# Editing a minibinder against a DUF3788 domain-containing protein

A tryptophan lies on a strand of the target, a DUF3788 domain-containing protein, in a site that mixes aromatic rings with lysines and arginines. The binder is a 65-residue helical minibinder. All structures and effects below come from a structural model, and although plausible, none has been verified by experiment.

Target sequence: MSYERLLNKEQKPGEEQIVKTIGENAPLWLDMRTFIEAHYDFVPEVVFFTKKYGWTIRYRKSGKTLVYLFPEAGAFSILLVLGRKEAEKAEEIKSQLNSKVRSVFENTEQLHDGRWLWIRVLSKSDVESVKLLLQSKRKSIKV

Starting binder: MDERVRKLFQSLFVEESEFEQFMSQAEAVVDDGSLSRKEKREKLKKILLEFIGVDDDDIINALLG

Predicted structure:
């Protein structure tokens, strides 16, 4: 499977196009976006992130980014950057992550500025694991 | 520049020549002792927008350490 990304900088995608691209796994995408928007006050923006990764939905507030979501054919990927303290919080809950997401967390090197976690979301279990990591990065804001 | 940081940024590019142009410009800013940290951030922001398309703090901080 190729999991092709939206790489045409001249064709900014709308939500309908994104959902169509993701296809059968669109419910996972919608679950993730609903969770983020219900629990955080970060604003989604559609931005182009290099010729390699293409268009992304970036959740950002005051120059700080919570997470990037990258639509793909049949899936989506996320980029989550954990600072040292955020990674320590994730360490405390890593036993609750599924094996795939836990492996990414444990095998990604903590650089001085952060640990850059790239995760392709293919299952509901992946979605739930990413939700836990998001909460390790930023405390949920309940309305 | 830390080799692990170079590999991280190299992984964002398809073409090595484009990566090397980006990295050369970024390193020139990072290593410029005449610039304050704020001035370095402003210049790196422009370089990031040109080559990568985003200028988020996490990405700038990866370059500055």
């Amino acid at each position: 499977m190729s999991y092709e990304r939206l790489l045409n900088k001249e064709q900014k995608p709308g939500e309908e196009q994104i959902v169509k691209t993701i296809g059968e796994n669109a419910p996972l995408w919608l679950d993730m976006r609903t969770f983020i928007e219900a629990h955080y006050d970060f604003v989604p923006e559609v931005v182009f992130f290099t010729k390699k990764y293409g268009w992304t939905i970036r959740y950002r507030k005051s120059g700080k980014t919570l997470v990037y979501l990258f639509p793909e054919a049949g899936a989506f990927s996320i980029l989550l950057v954990l600072g040292r303290k955020e990674a320590e919080k994730a360490e405390e809950i890593k036993s609750q992550l599924n094996s795939k997401v836990r492996s990414v967390f444990e095998n990604t090197e903590q650089l001085h500025d952060g640990r850059w976690l790239w995760i392709r979301v293919l299952s509901k279990s992946d979605v739930e694991s990413v939700k836990l990591l998001l909460q390790s990065k930023r405390k949920s804001i309940k309305v | 520049m830390d080799e692990r940081v170079r590999k991280l940024f190299q992984s964002l590019f398809v073409e090595e020549s484009e990566f090397e142009q980006f990295m050369s410009q970024a390193e020139a800013v990072v290593d410029d002792g005449s610039l304050s940290r704020k001035e370095k951030r402003e210049k790196l922001k422009k370089i990031l927008l040109e080559f990568i398309g985003v200028d988020d703090d996490d990405i700038i901080n990866a370059l500055l350490g």

At the start, binder helices 1 and 4 meet that tryptophan, Trp116, while the loop preceding helix 4 reaches target Phe49, Arg58 and Tyr68. Each mutant is made from, and compared with, the template: the best design so far.

## 1. R4Y and D56N

R4Y with D56N is a far poorer predicted binder. In the template, Arg4 of helix 1 forms a salt bridge with target Glu109, and loop residue Asp56 pairs with target Arg58 and Arg60. Both edits remove a charge, which may be why the mutant cannot be placed reliably on the target.

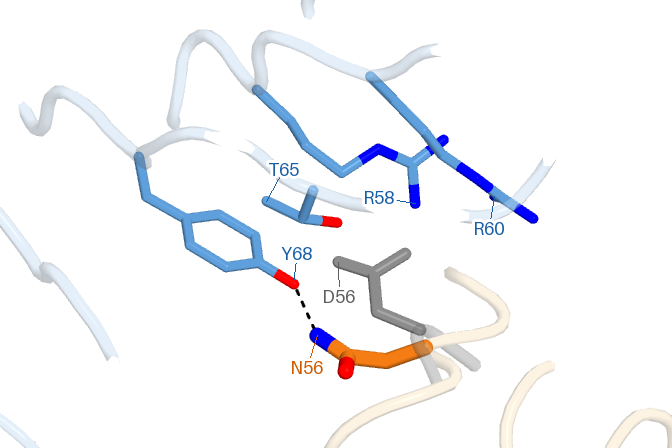
D56N near target Arg58, Arg60, Thr65 and Tyr68, with the old side chain gray, the new one orange and target residues blue. The close-ups each come from a single predicted structure, whose polar contacts are dashed; the description keeps to bonds found in a majority of the models.

## 2. V14A and A62M

V14A and A62M give a better predicted binder, which becomes the template. In helix 4, Ala62 only grazes target Trp116, whereas the longer methionine lies against Leu111, Gly114 and Trp116. Trimming binder loop residue Val14 gives up most of its contact with target Lys52. The added nonpolar packing is the likelier source of the gain, though neither edit is tested alone.

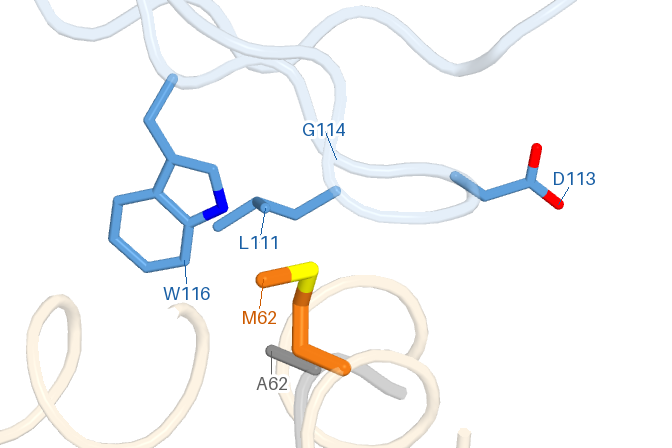
A62M with target Leu111, Asp113, Gly114 and Trp116.

## 3. L8V and I59Y

Combining L8V with I59Y makes a much poorer predicted binder. Template residues Leu8 (helix 1) and Ile59 (helix 4) both rest on target Trp116, and the mutant has no dependable docked arrangement. Shrinking one while enlarging the other may spoil the fit around the ring.

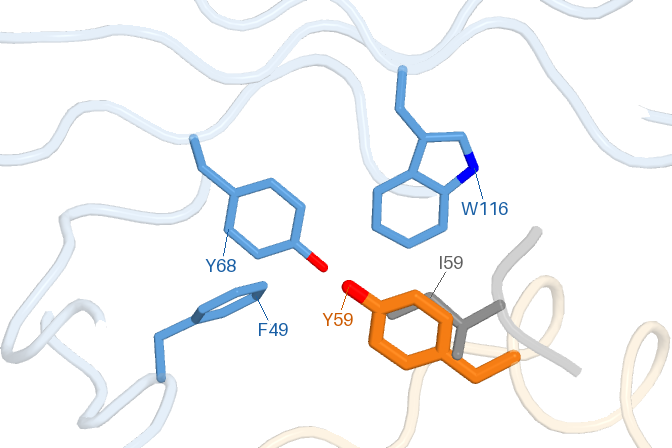
I59Y with target Phe49, Tyr68 and Trp116.

## 4. V54I and D56W

The V54I, D56W mutant is a poorer predicted binder. Binder loop residue 54 shifts from target Phe49 to Val47. The new tryptophan packs against target Phe49, Tyr68 and Trp116 and still hydrogen-bonds to Tyr68, but lacks the aspartate's links to Arg60 and Thr65. Aromatic packing apparently does not make up for these polar contacts.

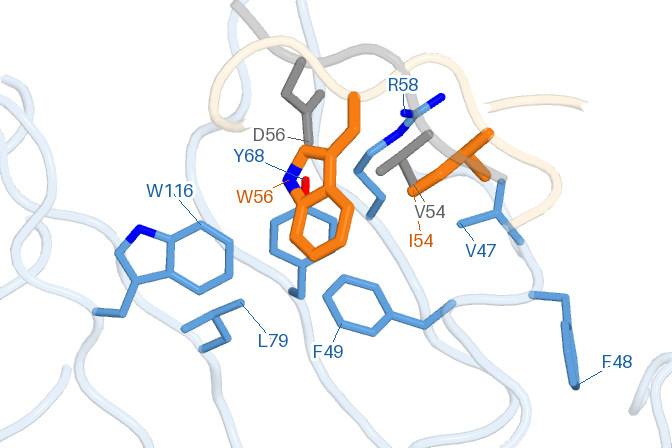
D56W and V54I with target Val47, Phe48, Phe49, Arg58, Tyr68, Leu79 and Trp116.

## 5. L8V and G65E

With L8V and G65E, predicted binding is about the same, so the template stays. Binder Val8 keeps target Trp116 but no longer reaches Leu111, while the binder's terminal Glu65 settles against target His112. Valine thus seems tolerable, which casts suspicion on I59Y in mutant 3, unless G65E offsets a loss here.

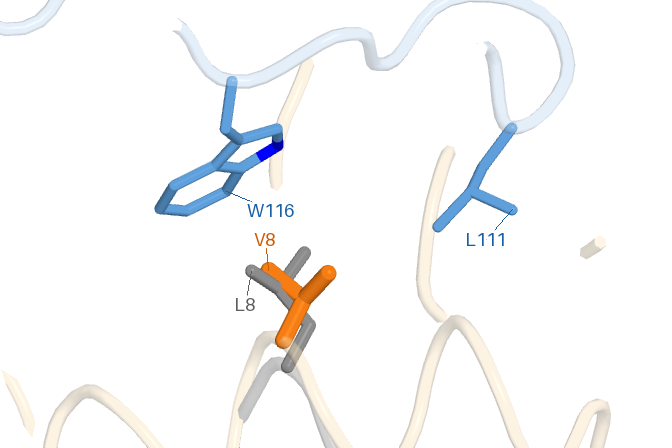
L8V with target Leu111 and Trp116.

## 6. E50K and I52E

E50K plus I52E is a better predicted binder, and both edits carry forward. Binder loop residue 52 trades packing on target Phe49 for contact with Lys51, including a hydrogen bond to its backbone. An acid plausibly suits this lysine-rich target loop. Binder position 50, in helix 3, makes no lasting contact either way, though its charge reversal could matter indirectly.

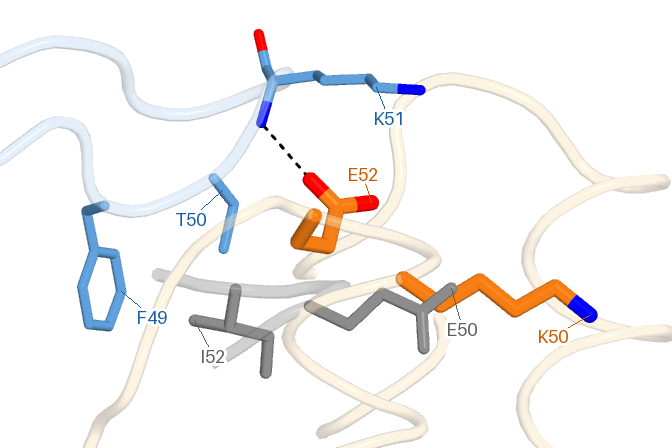
I52E and E50K with target Phe49, Thr50 and Lys51.

## 7. D58Y

D58Y alone yields a far poorer predicted binder. In helix 4, Asp58 hydrogen-bonds to target Tyr68. Tyrosine keeps the packing on target Val81 and Trp116 but bonds instead to Lys137 and the Thr65 backbone. Binder Glu52 and Asp55 lose hydrogen bonds, suggesting that the bulky ring displaces the neighbouring loop.

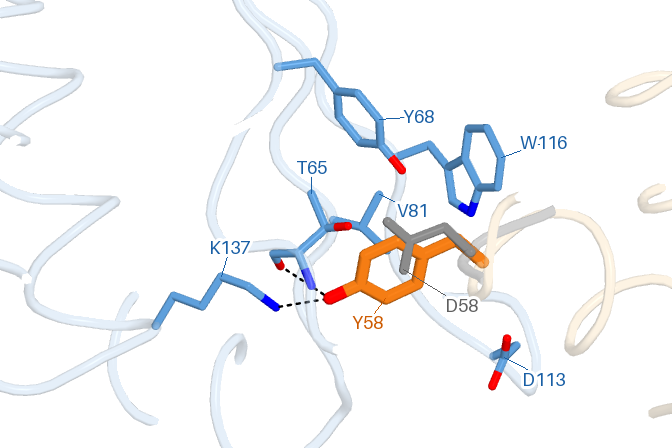
D58Y with target Thr65, Tyr68, Val81, Asp113, Trp116 and Lys137.

## 8. D56Y

A much poorer predicted binder results from D56Y. Binder Asp56 has a salt bridge to target Arg58 and a hydrogen bond to Tyr68, whereas tyrosine finds no stable partner. This single edit points to a need for a compact acid beside the arginine.

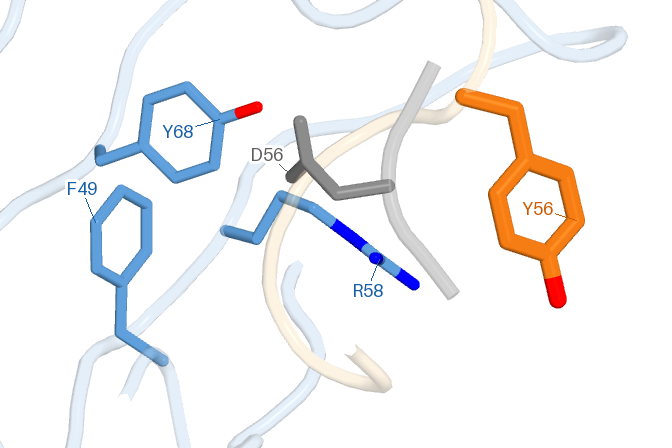
D56Y with target Phe49, Arg58 and Tyr68.

## 9. L12Q and G53L

Together, L12Q and G53L make a far poorer predicted binder. Leu12, in helix 1, packs against target Tyr53 and Trp116, but the polar glutamine turns to Thr50 and Lys51. The binder shifts, its Leu8 leaves target Leu111 and Trp116, and its new loop residue Leu53 holds on to nothing. Lost nonpolar anchoring of helix 1 is a likely cause.

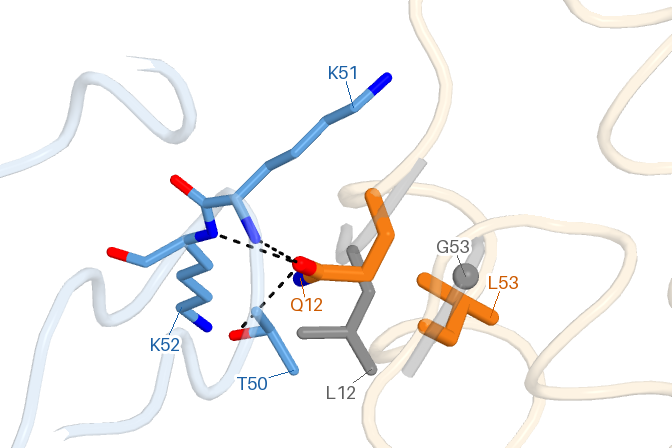
L12Q and G53L with target Thr50, Lys51 and Lys52, the old binder overlaid on the new pose.

## 10. S11G and D56P

S11G with D56P is a much poorer predicted binder. In helix 1, glycine loses the backbone hydrogen bond that Ser11 makes to target Lys52, and in the binder loop, proline drops the links to target Phe49, Arg58 and Tyr68. Either may also disturb the backbone, since glycine loosens helices and proline restricts loops.

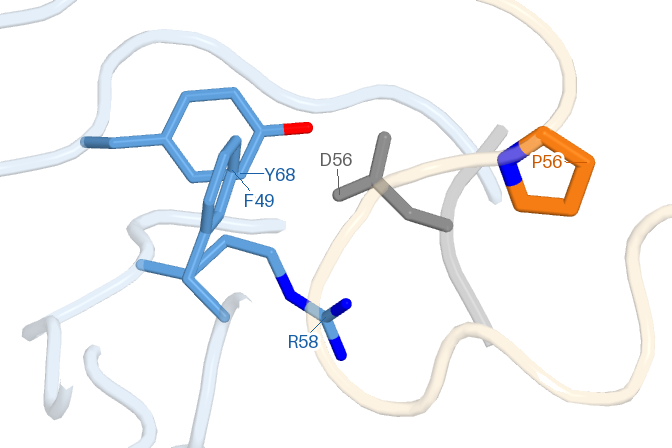
D56P with target Phe49, Arg58 and Tyr68.

## 11. R4S and L12I

R4S and L12I produce a poorer predicted binder. Binder Ser4 hydrogen-bonds to target Glu109 but offers neither arginine's salt bridge nor its packing on Leu111. Binder Ile12 keeps target Tyr53 and loses Trp116, perhaps because it branches closer to the backbone. Either loss could account for the decline.

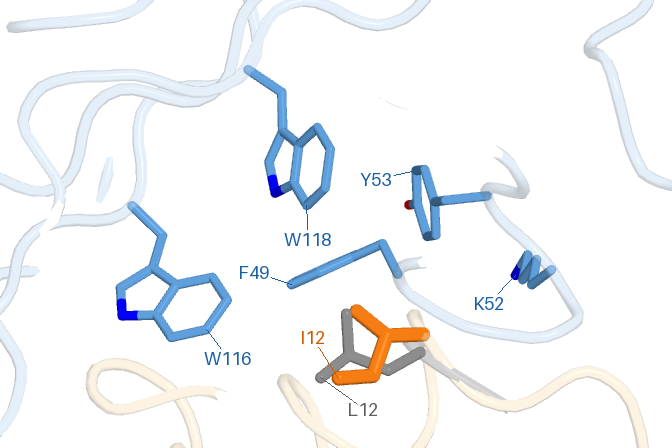
L12I with target Phe49, Lys52, Tyr53, Trp116 and Trp118.

## 12. D55M and D56E

The D55M, D56E mutant is a far poorer predicted binder. Both loop positions keep their contacts, including the salt bridge from residue 56 to target Arg58. Binder Glu52 and Ile59 lose packing on target Lys51 and Phe49 respectively, but the contacts do not readily explain so large a drop.

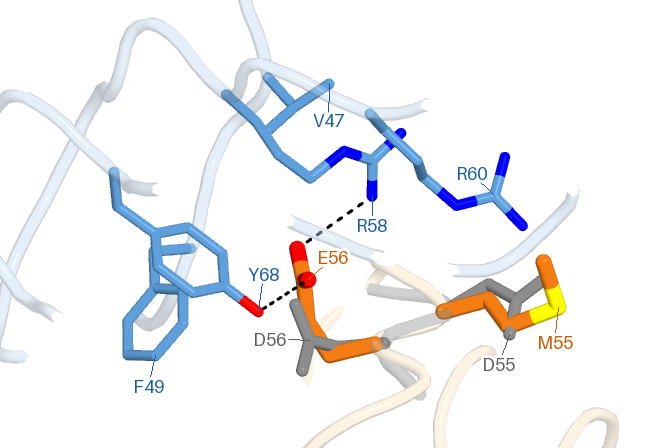
D56E and D55M with target Val47, Phe49, Arg58, Arg60 and Tyr68.

## 13. D58E and I59L

D58E and I59L give a much poorer predicted binder. Both helix 4 residues still pack against the target, but the longer Glu58 lacks the hydrogen bond to target Tyr68, and contacts along the binder loop rearrange. Exact side-chain shape may matter here, even when charge and polarity are preserved.

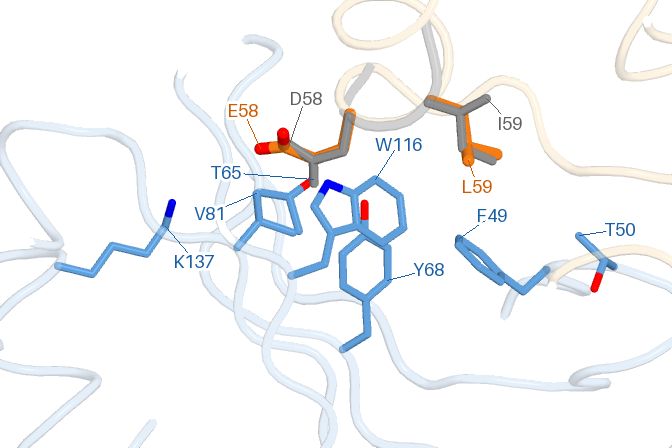
D58E and I59L with target Phe49, Thr50, Thr65, Tyr68, Val81, Trp116 and Lys137.

## 14. G53V

G53V is a better predicted binder and becomes the template. The loop glycine only brushes target Lys9, while valine packs on target Thr50, which binder Glu52 releases. Binder Val54 gains a backbone-to-backbone hydrogen bond with target Phe49, and binder Asp56 regains its bond to target Thr65. Valine favors an extended backbone, which may help align the loop with the target strand.

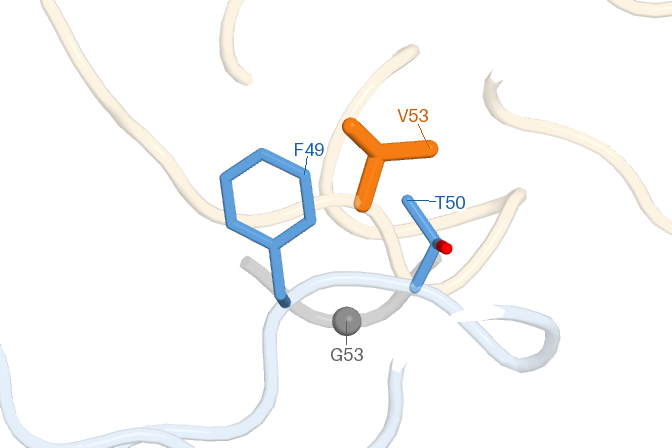
G53V with target Phe49 and Thr50, the old binder overlaid on the new pose.

## 15. I59S

With I59S, the design is a far poorer predicted binder. Binder Ile59 lies against target Trp116, which the small, polar serine scarcely reaches. Nonpolar cover for this ring appears important.

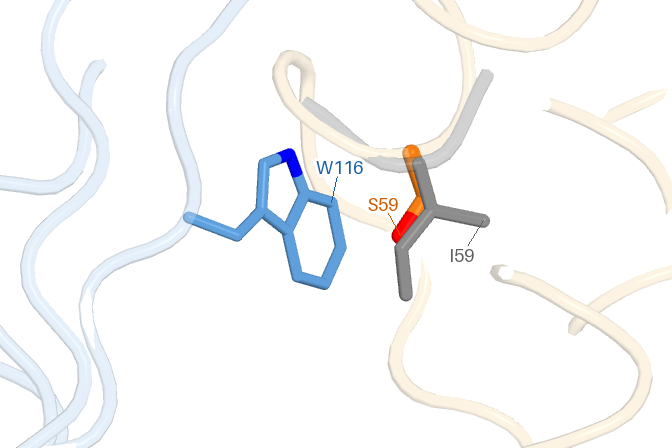
I59S with target Trp116.

## 16. R4K

R4K is a comparable predicted binder and is not adopted. Like arginine, lysine packs on target Glu109 and Leu111 and forms the Glu109 salt bridge, so either long, positive side chain seems to serve.

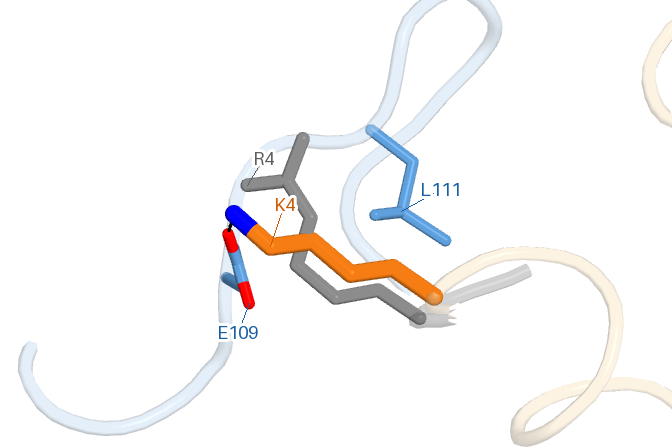
R4K with target Glu109 and Leu111.

## The best design

Mutant 14 is the best overall and a far better predicted binder than the start. It carries V14A, E50K, I52E, G53V and A62M.

Final binder: MDERVRKLFQSLFAEESEFEQFMSQAEAVVDDGSLSRKEKREKLKKILLKFEVVDDDDIINMLLG

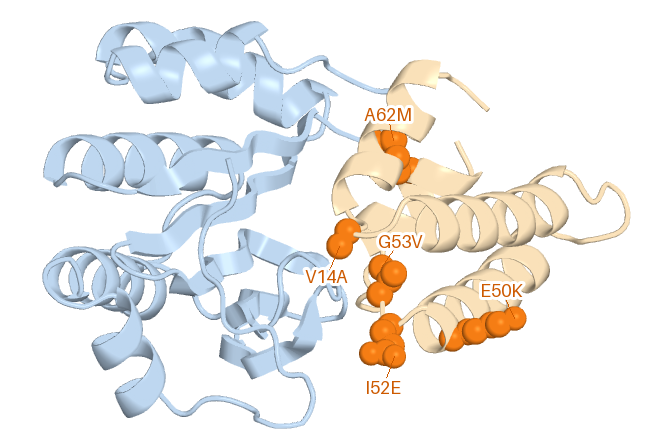
The final complex, with the target pale blue, the binder pale orange and side chains that differ from the start as orange spheres.

## What the target wants

The predictions favor aliphatic side chains around target Trp116, supplied by binder Leu8, Leu12, Ile59 and Met62, and a long, positive residue at binder position 4 for target Glu109. In the binder loop, they favor Glu52 near target Lys9 and Lys51, Val53 on target Thr50, and Asp56 at target Arg58, Thr65 and Tyr68. Single edits support binder Val53, Asp56, Asp58 and Ile59, while most other preferences rest on paired edits.

The predictions argue against replacing binder Asp56, enlarging Asp58, or putting polar residues at binder positions 12 and 59. Large aromatics are also best avoided at the positions tried: although the site is rich in rings, every mutant that adds one is a poorer predicted binder.